# Nanobody variants against a HigA family antidote protein

Target, an addiction module antidote protein of the HigA family: MVMFKPPHPGSLIAEYLEDNDISMRSLAKQLGVSAASLSKVSGGKASVSPEMALRLEAGLGISARLWLSMQAACDLHKARENTDVSGVPLHPGLVTSQGSDGTA

Starting nanobody binder, numbered sequentially rather than by an antibody scheme: QVQLVESGGGLVQPGGSLRLSCAASGRLGREDTINWVRQPPGKGLEWVSGIMVFVNHKVYADSVEGRFTIIRDNDKKMVYLQMTSLKTEDTAVYYCAKDTFEDLLLGGTFDSEGQGTQVTVSS

Modelled complex:
């Protein structure tokens, strides 16, 4: 299907600021957060927390669910690059006795 | 319900440029995306680019980044795909398709799509 590298949700914030000629400080004030906190999220150096997601929903009109879904997709993509699960078999309790007859 | 109509396909030489157009009618939500997908001859669908129209959030497939630009025109209710540095590998039927951004992230099927426009890159 579609191969899609999920961007960090901060890129949406960064594009919003650029497109509307709005400073980081101005948006942070609007959201009721520190400029430092928002800057870390916008730059991809901190995750969008559920509280931040709710503030972004109120302030930008993009649902908290979407912010958290973007964060989860980004985190999972990074985790897949750094996590080797080749040694993790399906739990034996989930394999039927007929499946143990096995085909190679 | 959103209806989509593509246009602007044609025959172009390698290295050339072409701009595809997608006319969107109906109501788009704040989290909806308009996407370009393509089907090369004898192959499956390949996602090319998408835009979350209200916030102008743009995403591209690696194979086209730097060569293609997705553009919105809210006044005309149009989304464009500006293609440059075209290669023979870009030959395909190009579709305009709508989905929510969340569903695009999850890899689901599109809510609606157009009938397609042919792009042929050949010397």
């Amino acid at each position: 299907m579609v191969m899609f590298k999920p961007p960090h949700p901060g890129s949406l914030i960064a594009e919003y600021l650029e497109d509307n000629d709005i400073s980081m400080r101005s948006l942070a004030k609007q959201l009721g957060v520190s400029a430092a906190s928002l800057s870390k999220v916008s730059g991809g150096k901190a995750s969008v927390s559920p509280e931040m997601a709710l503030r972004l929903e109120a302030g930008l009109g993009i649902s908290a669910r979407l912010w958290l879904s973007m964060q989860a997709a980004c985190d999972l993509h990074k985790a897949r690059e750094n996590t080797d699960v080749s040694g993790v078999p399906l739990h034996p309790g989930l394999v039927t006795s007929q499946g143990s007859d096995g085909t190679a | 319900q959103v209806q989509l109509v593509e246009s602007g396909g044609g025959l172009v030489q390698p290295g050339g440029s072409l701009r595809l157009s997608c006319a969107a009618s109906g109501r788009l939500g704040r989290e909806d995306t308009i996407n370009w997908v393509r089907q090369p001859p004898g192959k499956g669908l390949e996602w090319v680019s998408g835009i979350m129209v209200f916030v102008n959030h743009k995403v591209y497939a690696d194979s086209v980044e730097g060569r293609f630009t997705i553009i919105r025109d809210n006044d005309k209710k149009m989304v464009y795909l500006q293609m440059t540095s075209l290669k023979t590998e870009d030959t395909a039927v190009y579709y305009c398709a709508k989905d929510t951004f969340e569903d695009l992230l999850l890899g689901g099927t599109f809510d609606s799509e157009g009938q397609g426009t042919q792009v042929t890159v050949s010397s």

All structures and binding effects here were computed, so experiments might show something different.

1. With binder Glu31 changed to Asp and Glu102 to Gly, predicted binding was roughly maintained. The shorter Asp31 still hydrogen-bonded to target Ser63 and touched Leu66, but lost the bond to the Ser63 backbone. Gly102 gave up a salt bridge to target Arg65 and a hydrogen bond to Ser69. The binder shifted, bringing its Met52 and Phe54 against target Leu12, which may have compensated. The starting design remained the parent sequence.

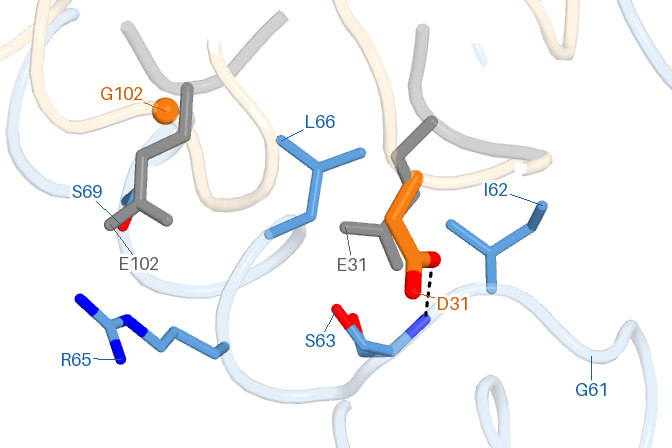
Glu31 to Asp and Glu102 to Gly, with old side chains in gray, new ones in orange, and target residues including Ser63, Arg65 and Ser69 in blue. Each close-up shows one of several predicted models, with close polar atoms joined by dashes; the discussion ignores those that don't recur across predictions.

2. The predicted consequence of Glu31 to Ser and Leu104 to Val was weakened binding. Glu31 had hydrogen-bonded to target Ser63 and rested on Leu66, while binder Leu104 had only grazed target Phe4. The mutant could not be placed reliably. Serine may have lacked the reach or charge of glutamate, but the valine could also have contributed. Neither change was kept.

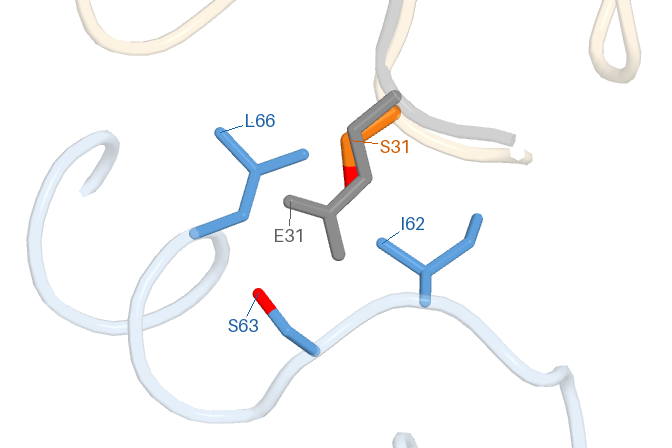
Glu31 to Ser, beside target Ile62, Ser63 and Leu66.

3. When it came to Glu102 to Trp and Gly108 to Phe, modelled binding got worse, and both were dropped. No dependable complex emerged. Mutant 1 had tolerated losing the salt bridge to target Arg65, so added bulk seemed the likelier problem, either there or at position 108 near target Met1.

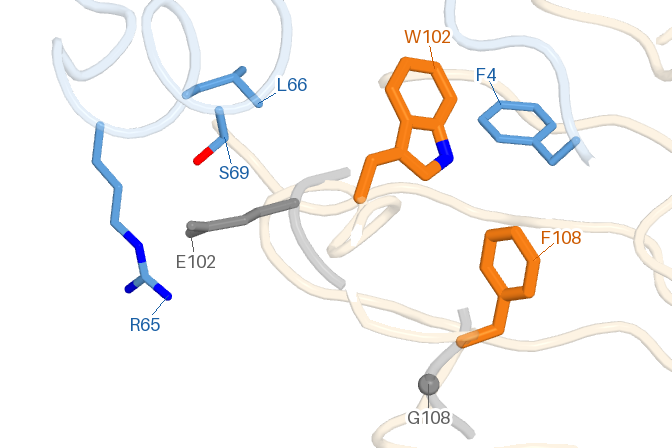
Glu102 to Trp and Gly108 to Phe, with target Phe4, Arg65, Leu66 and Ser69.

4. With Val55 to Asn, Val59 to Ile and Phe101 to Tyr, the binder was expected to bind more tightly. Asn55 traded packing against target Leu12 and Ile62 for a hydrogen bond to the Leu12 backbone. Ile59 touched target Phe4 but no longer Pro7, and Tyr101 lay against target Phe4, Leu66 and Met70 as phenylalanine had. Binder Phe54 also gained contact with target Tyr16 and Leu60. This mutant alone could not show which change helped, and all three entered the parent sequence.

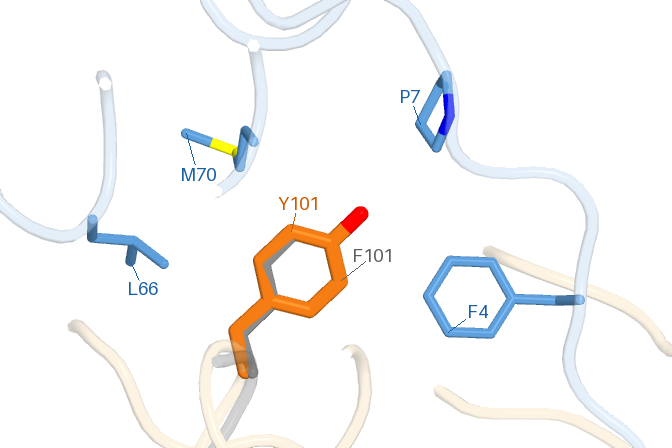
Phe101 to Tyr, among target Phe4, Pro7, Leu66 and Met70.

5. The mutant carrying Phe54 to His, Asn55 to Asp and Gly107 to Ala, set against the parent sequence, was predicted to bind far more weakly and was discarded. Its position on the target was uncertain. Phe54 had lain against target Tyr16, Leu60 and Ile62, and Asn55 had bonded to the backbone of target Leu12. A more polar ring and a negative charge may have suited this hydrophobic patch poorly.

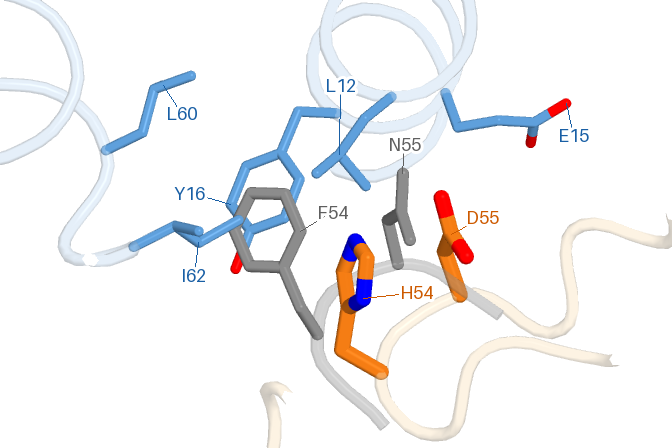
Phe54 to His and Asn55 to Asp, near target Leu12, Glu15, Tyr16, Leu60 and Ile62.

6. With Arg30 to Trp and Glu102 to Trp applied, computed binding was greatly reduced. Arg30 had hydrogen-bonded to the backbone of target Leu60, and Glu102 had paired with target Arg65. No reliable structure showed what replaced these contacts, but large, rigid rings may not have fitted where flexible, charged side chains had. The parent sequence stood.

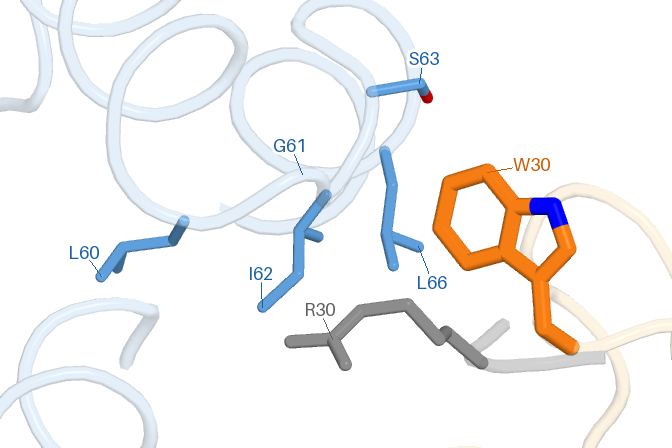
Arg30 to Trp, beside target Leu60, Gly61, Ile62 and Ser63.

7. The consequence of returning Asn55 to Val and Ile59 to Val was stronger predicted binding. Val55 exchanged the backbone hydrogen bond for packing against target Leu12 and Tyr16, plausibly a better match for those side chains. Val59 stayed on target Phe4, and binder Arg72 gained a salt bridge to target Asp19. This became the parent sequence. It differed from the start only by Phe101 to Tyr, which isolated that change as beneficial, although the ring's unchanged contacts did not explain why.

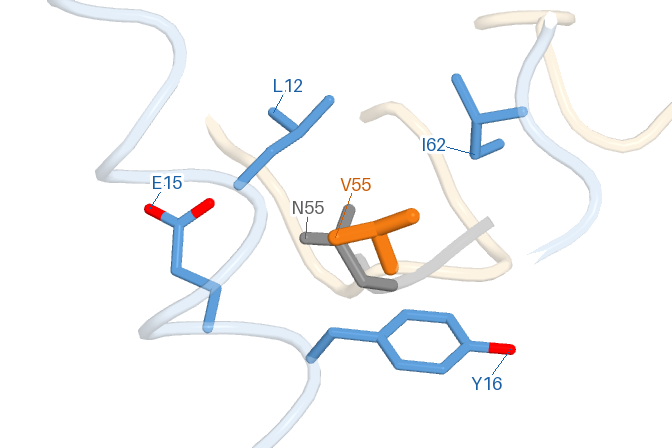
Asn55 to Val, with target Leu12, Glu15, Tyr16 and Ile62.

8. As for Tyr101 to Arg and Glu102 to Thr, predicted binding got much worse, with no well-defined complex, and neither was kept. Tyr101 had sat among target Phe4, Leu66 and Met70, a nonpolar cluster likely to accommodate a charge poorly. Threonine also could not replace the salt bridge to target Arg65, though mutant 1 suggested that this was the smaller loss.

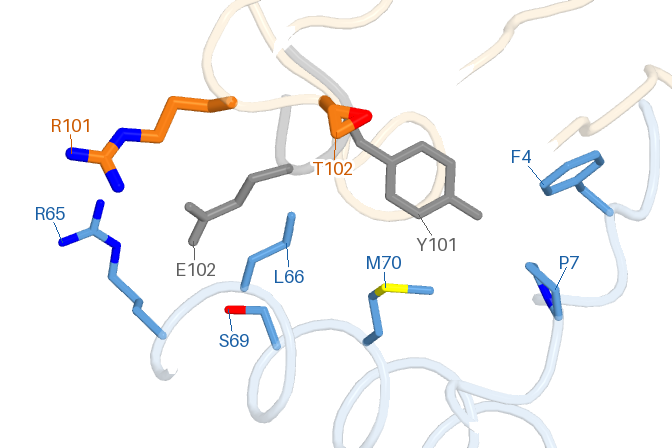
Tyr101 to Arg and Glu102 to Thr, near target Phe4, Arg65, Leu66, Ser69 and Met70.

9. With His57 to Tyr and Leu105 to Val, the binder was expected to bind far less tightly. His57 had hydrogen-bonded to target Glu15 while touching Pro7 and Leu12, and Leu105 had reached target Phe4, Met70 and Ala73. The new contacts could not be established. Tyrosine may have been too long for the first site, or valine too short for the second. Both were set aside.

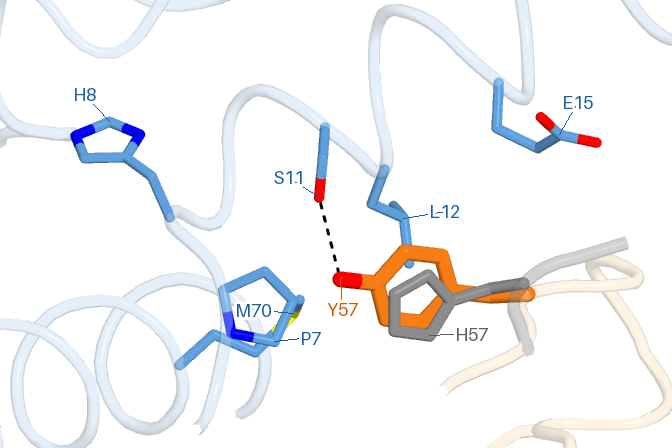
His57 to Tyr, beside target Pro7, Ser11, Leu12 and Glu15.

10. Compared with the parent sequence, the mutant with Leu104 to Thr, Gly107 to Tyr and Gly108 to Leu was modelled as binding much more weakly and was not retained. Leu104 had rested on target Met3 and Phe4, while both glycines had only brushed the target's N-terminal segment. Lost hydrophobic contact, crowding or reduced loop flexibility could each have mattered, and there was no trustworthy structure to distinguish them.

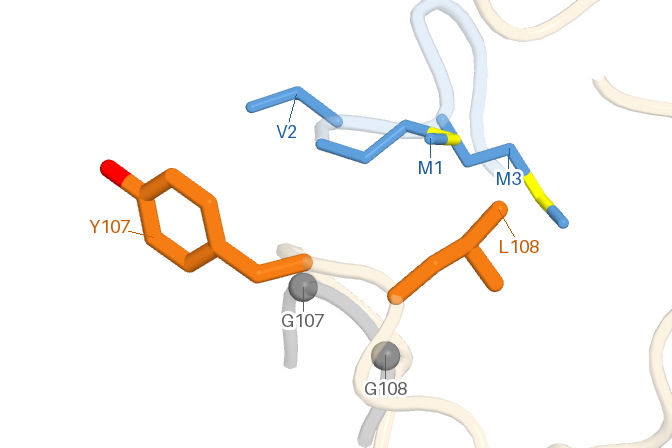
Gly107 to Tyr and Gly108 to Leu, near target Met1, Val2 and Met3.

11. With Arg30 to Ser, His57 to Asn and Val59 to Tyr in place, predicted binding was sharply reduced, and the binder's placement became unclear. Arg30 had touched target Gly61, His57 had engaged target Pro7, Leu12 and Glu15, and Val59 had met target Phe4. Asparagine can hydrogen-bond but may have lacked the ring's packing surface, while tyrosine may have overfilled the valine's space. None was carried forward.

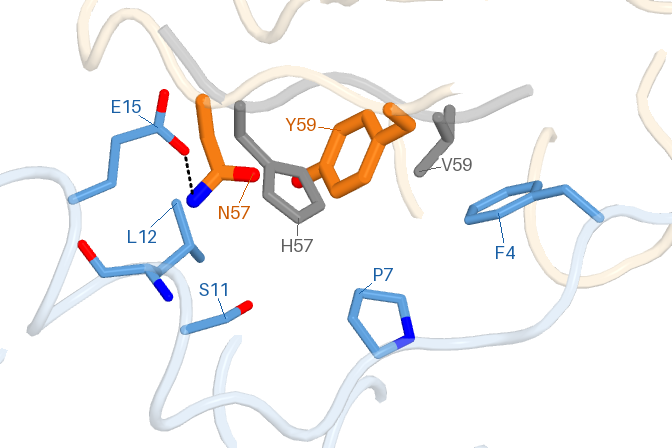
His57 to Asn and Val59 to Tyr, with target Phe4, Pro7, Leu12 and Glu15.

12. The computed result of Tyr101 to Asp and Phe110 to Trp was greatly weakened binding, leaving the parent sequence unchanged. No convincing bound arrangement was found. As in mutant 8, a charge replaced the ring that had faced target Phe4, Leu66 and Met70, which was a likely cause. Enlarging Phe110, which had leaned on target Met3, could have added to the loss.

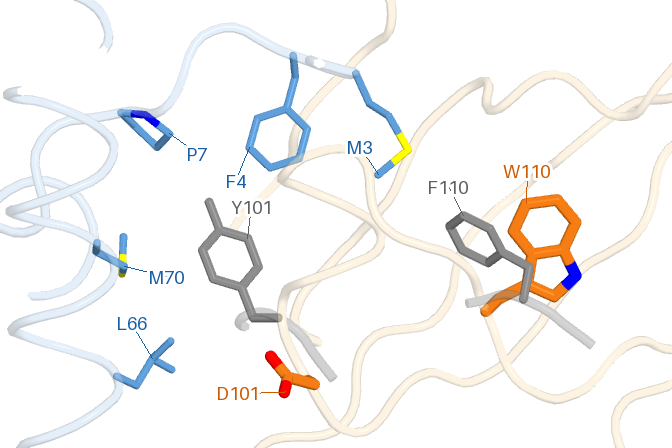
Tyr101 to Asp and Phe110 to Trp, overlaid on the parent's pose near target Met3, Phe4, Leu66 and Met70.

13. When it came to Phe54 to Gln and Gly108 to Ala, predicted binding stayed about where it was. In this parent, Phe54 only skimmed target Tyr16 and Asp19, and Gly108 hardly reached target Met3. Neither replacement made a lasting contact, so there was probably little to lose. Elsewhere, binder Val55 gained contact with target Ile62, while binder His57 lost target Pro7. The parent sequence was kept.

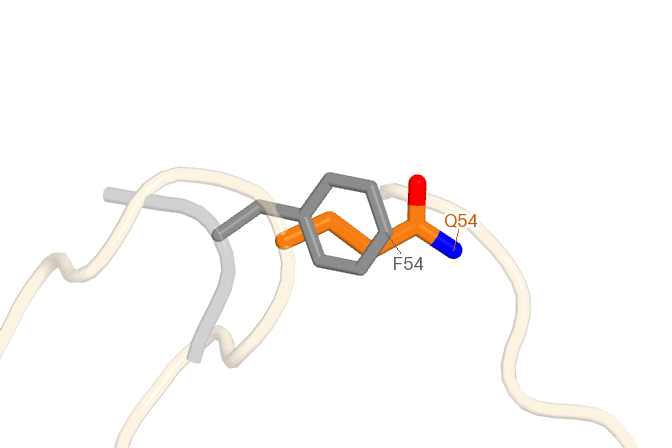
Phe54 to Gln, with no target residue near enough to be drawn.

14. With Val59 to Leu and Gly107 to Ala, the binder was expected to bind less tightly, and neither was adopted. Leu59 touched target Pro7 instead of Phe4, and Ala107 remained at the fringe of the target's N-terminus. The longer leucine may have fitted less well beside target Phe4, but other contacts also moved and its effect was not isolated.

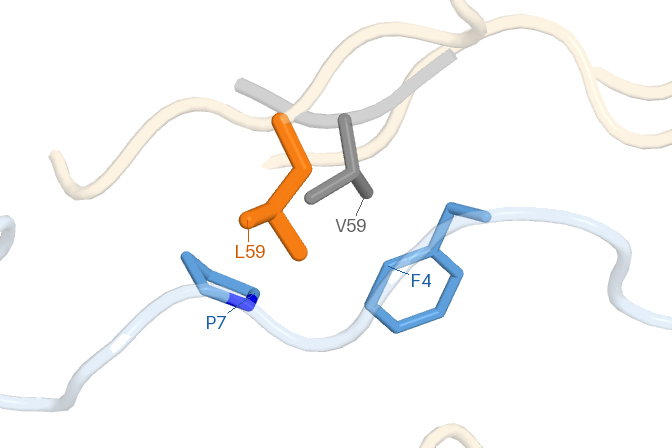
Val59 to Leu, beside target Phe4 and Pro7.

15. Against the parent sequence, the mutant with Phe54 to Tyr and Gly107 to Ser was predicted to bind more tightly. Tyr54 settled against target Ile62, where phenylalanine had made only glancing contacts with target Tyr16 and Asp19. Ser107 had no persistent partner. Binder Asn56 gained a hydrogen bond to target Asp19, and the backbone of binder Lys58 gained one to target Glu15, although binder His57 lost some packing. The contacts pointed toward Tyr54, but an indirect effect of serine remained possible. Both entered the parent sequence.

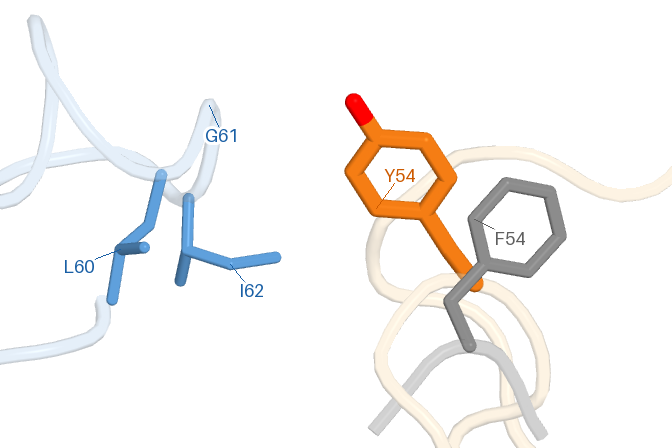
Phe54 to Tyr, near target Leu60, Gly61 and Ile62.

16. With Met52 to Tyr and Leu104 to Tyr applied, modelled binding was much reduced, and both were rejected. Met52 had lain against target Leu66, and Leu104 against target Phe4. Broad rings with polar tips may have fitted these nonpolar contacts poorly, though the mutant's structure was too uncertain to confirm it.

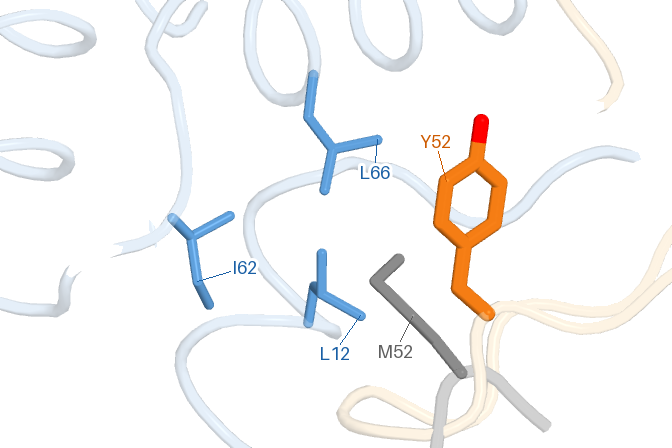
Met52 to Tyr, with target Leu12, Ile62 and Leu66.

17. The predicted consequence of Arg30 to Tyr, Leu104 to Tyr and Leu105 to Thr was far weaker binding, with no clear binding geometry. Arg30 had made little contact, but both leucines had touched target Phe4, and Leu105 had also spanned target Ser69, Met70 and Ala73. A small, polar threonine probably could not cover that surface, and Tyr104 was shared with the previous weakened mutant. None was kept.

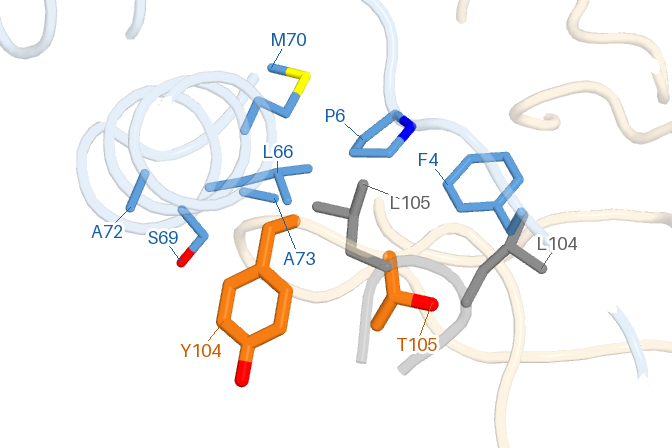
Leu104 to Tyr and Leu105 to Thr, overlaid on the parent's pose near target Phe4, Ser69, Met70 and Ala73.

The best design was mutant 15, predicted to bind far better than the start and modelled with a confident interface. It carried Phe54 to Tyr, Phe101 to Tyr and Gly107 to Ser.

Final sequence: QVQLVESGGGLVQPGGSLRLSCAASGRLGREDTINWVRQPPGKGLEWVSGIMVYVNHKVYADSVEGRFTIIRDNDKKMVYLQMTSLKTEDTAVYYCAKDTYEDLLLSGTFDSEGQGTQVTVSS

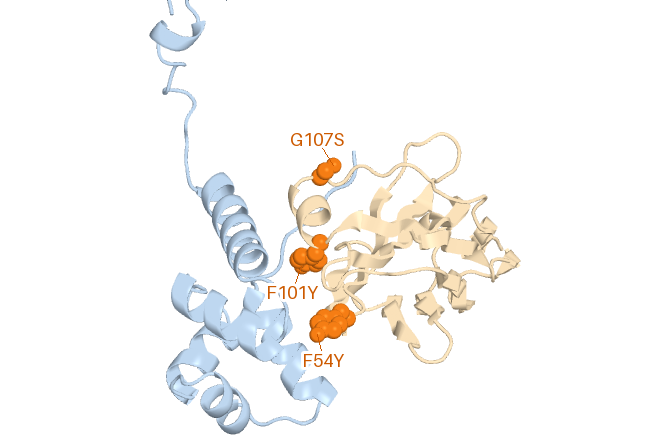
The whole final complex, with the target in pale blue, the binder in pale orange and the side chains that differ from the start as orange spheres.

Overall, the predictions favored a binder that covered target Phe4, Leu66 and Met70 with largely nonpolar side chains. These were an aromatic ring at 101, preferably tyrosine, along with leucines at 104 and 105, Trp47, Met52 and a compact valine at 59. Against target Leu12 and Ile62, they favored binder Val55 and Tyr54, the latter tested only together with Ser107.

The favored design also made polar pairs: binder Glu31 with target Ser63, Asn56 with target Asp19, His57 and Lys58 with target Glu15, Asp62 with target Lys5, and Glu102 with target Arg65. The last of these appeared dispensable in one mutant.

The predictions disfavored mutants that put a charge at binder position 55 or 101, replaced His57 or Leu104, shortened Leu105, or introduced bulky side chains at 52, 59, 102, 107 or 108. Each of these came with other changes, so they are cautions rather than rules for single residues.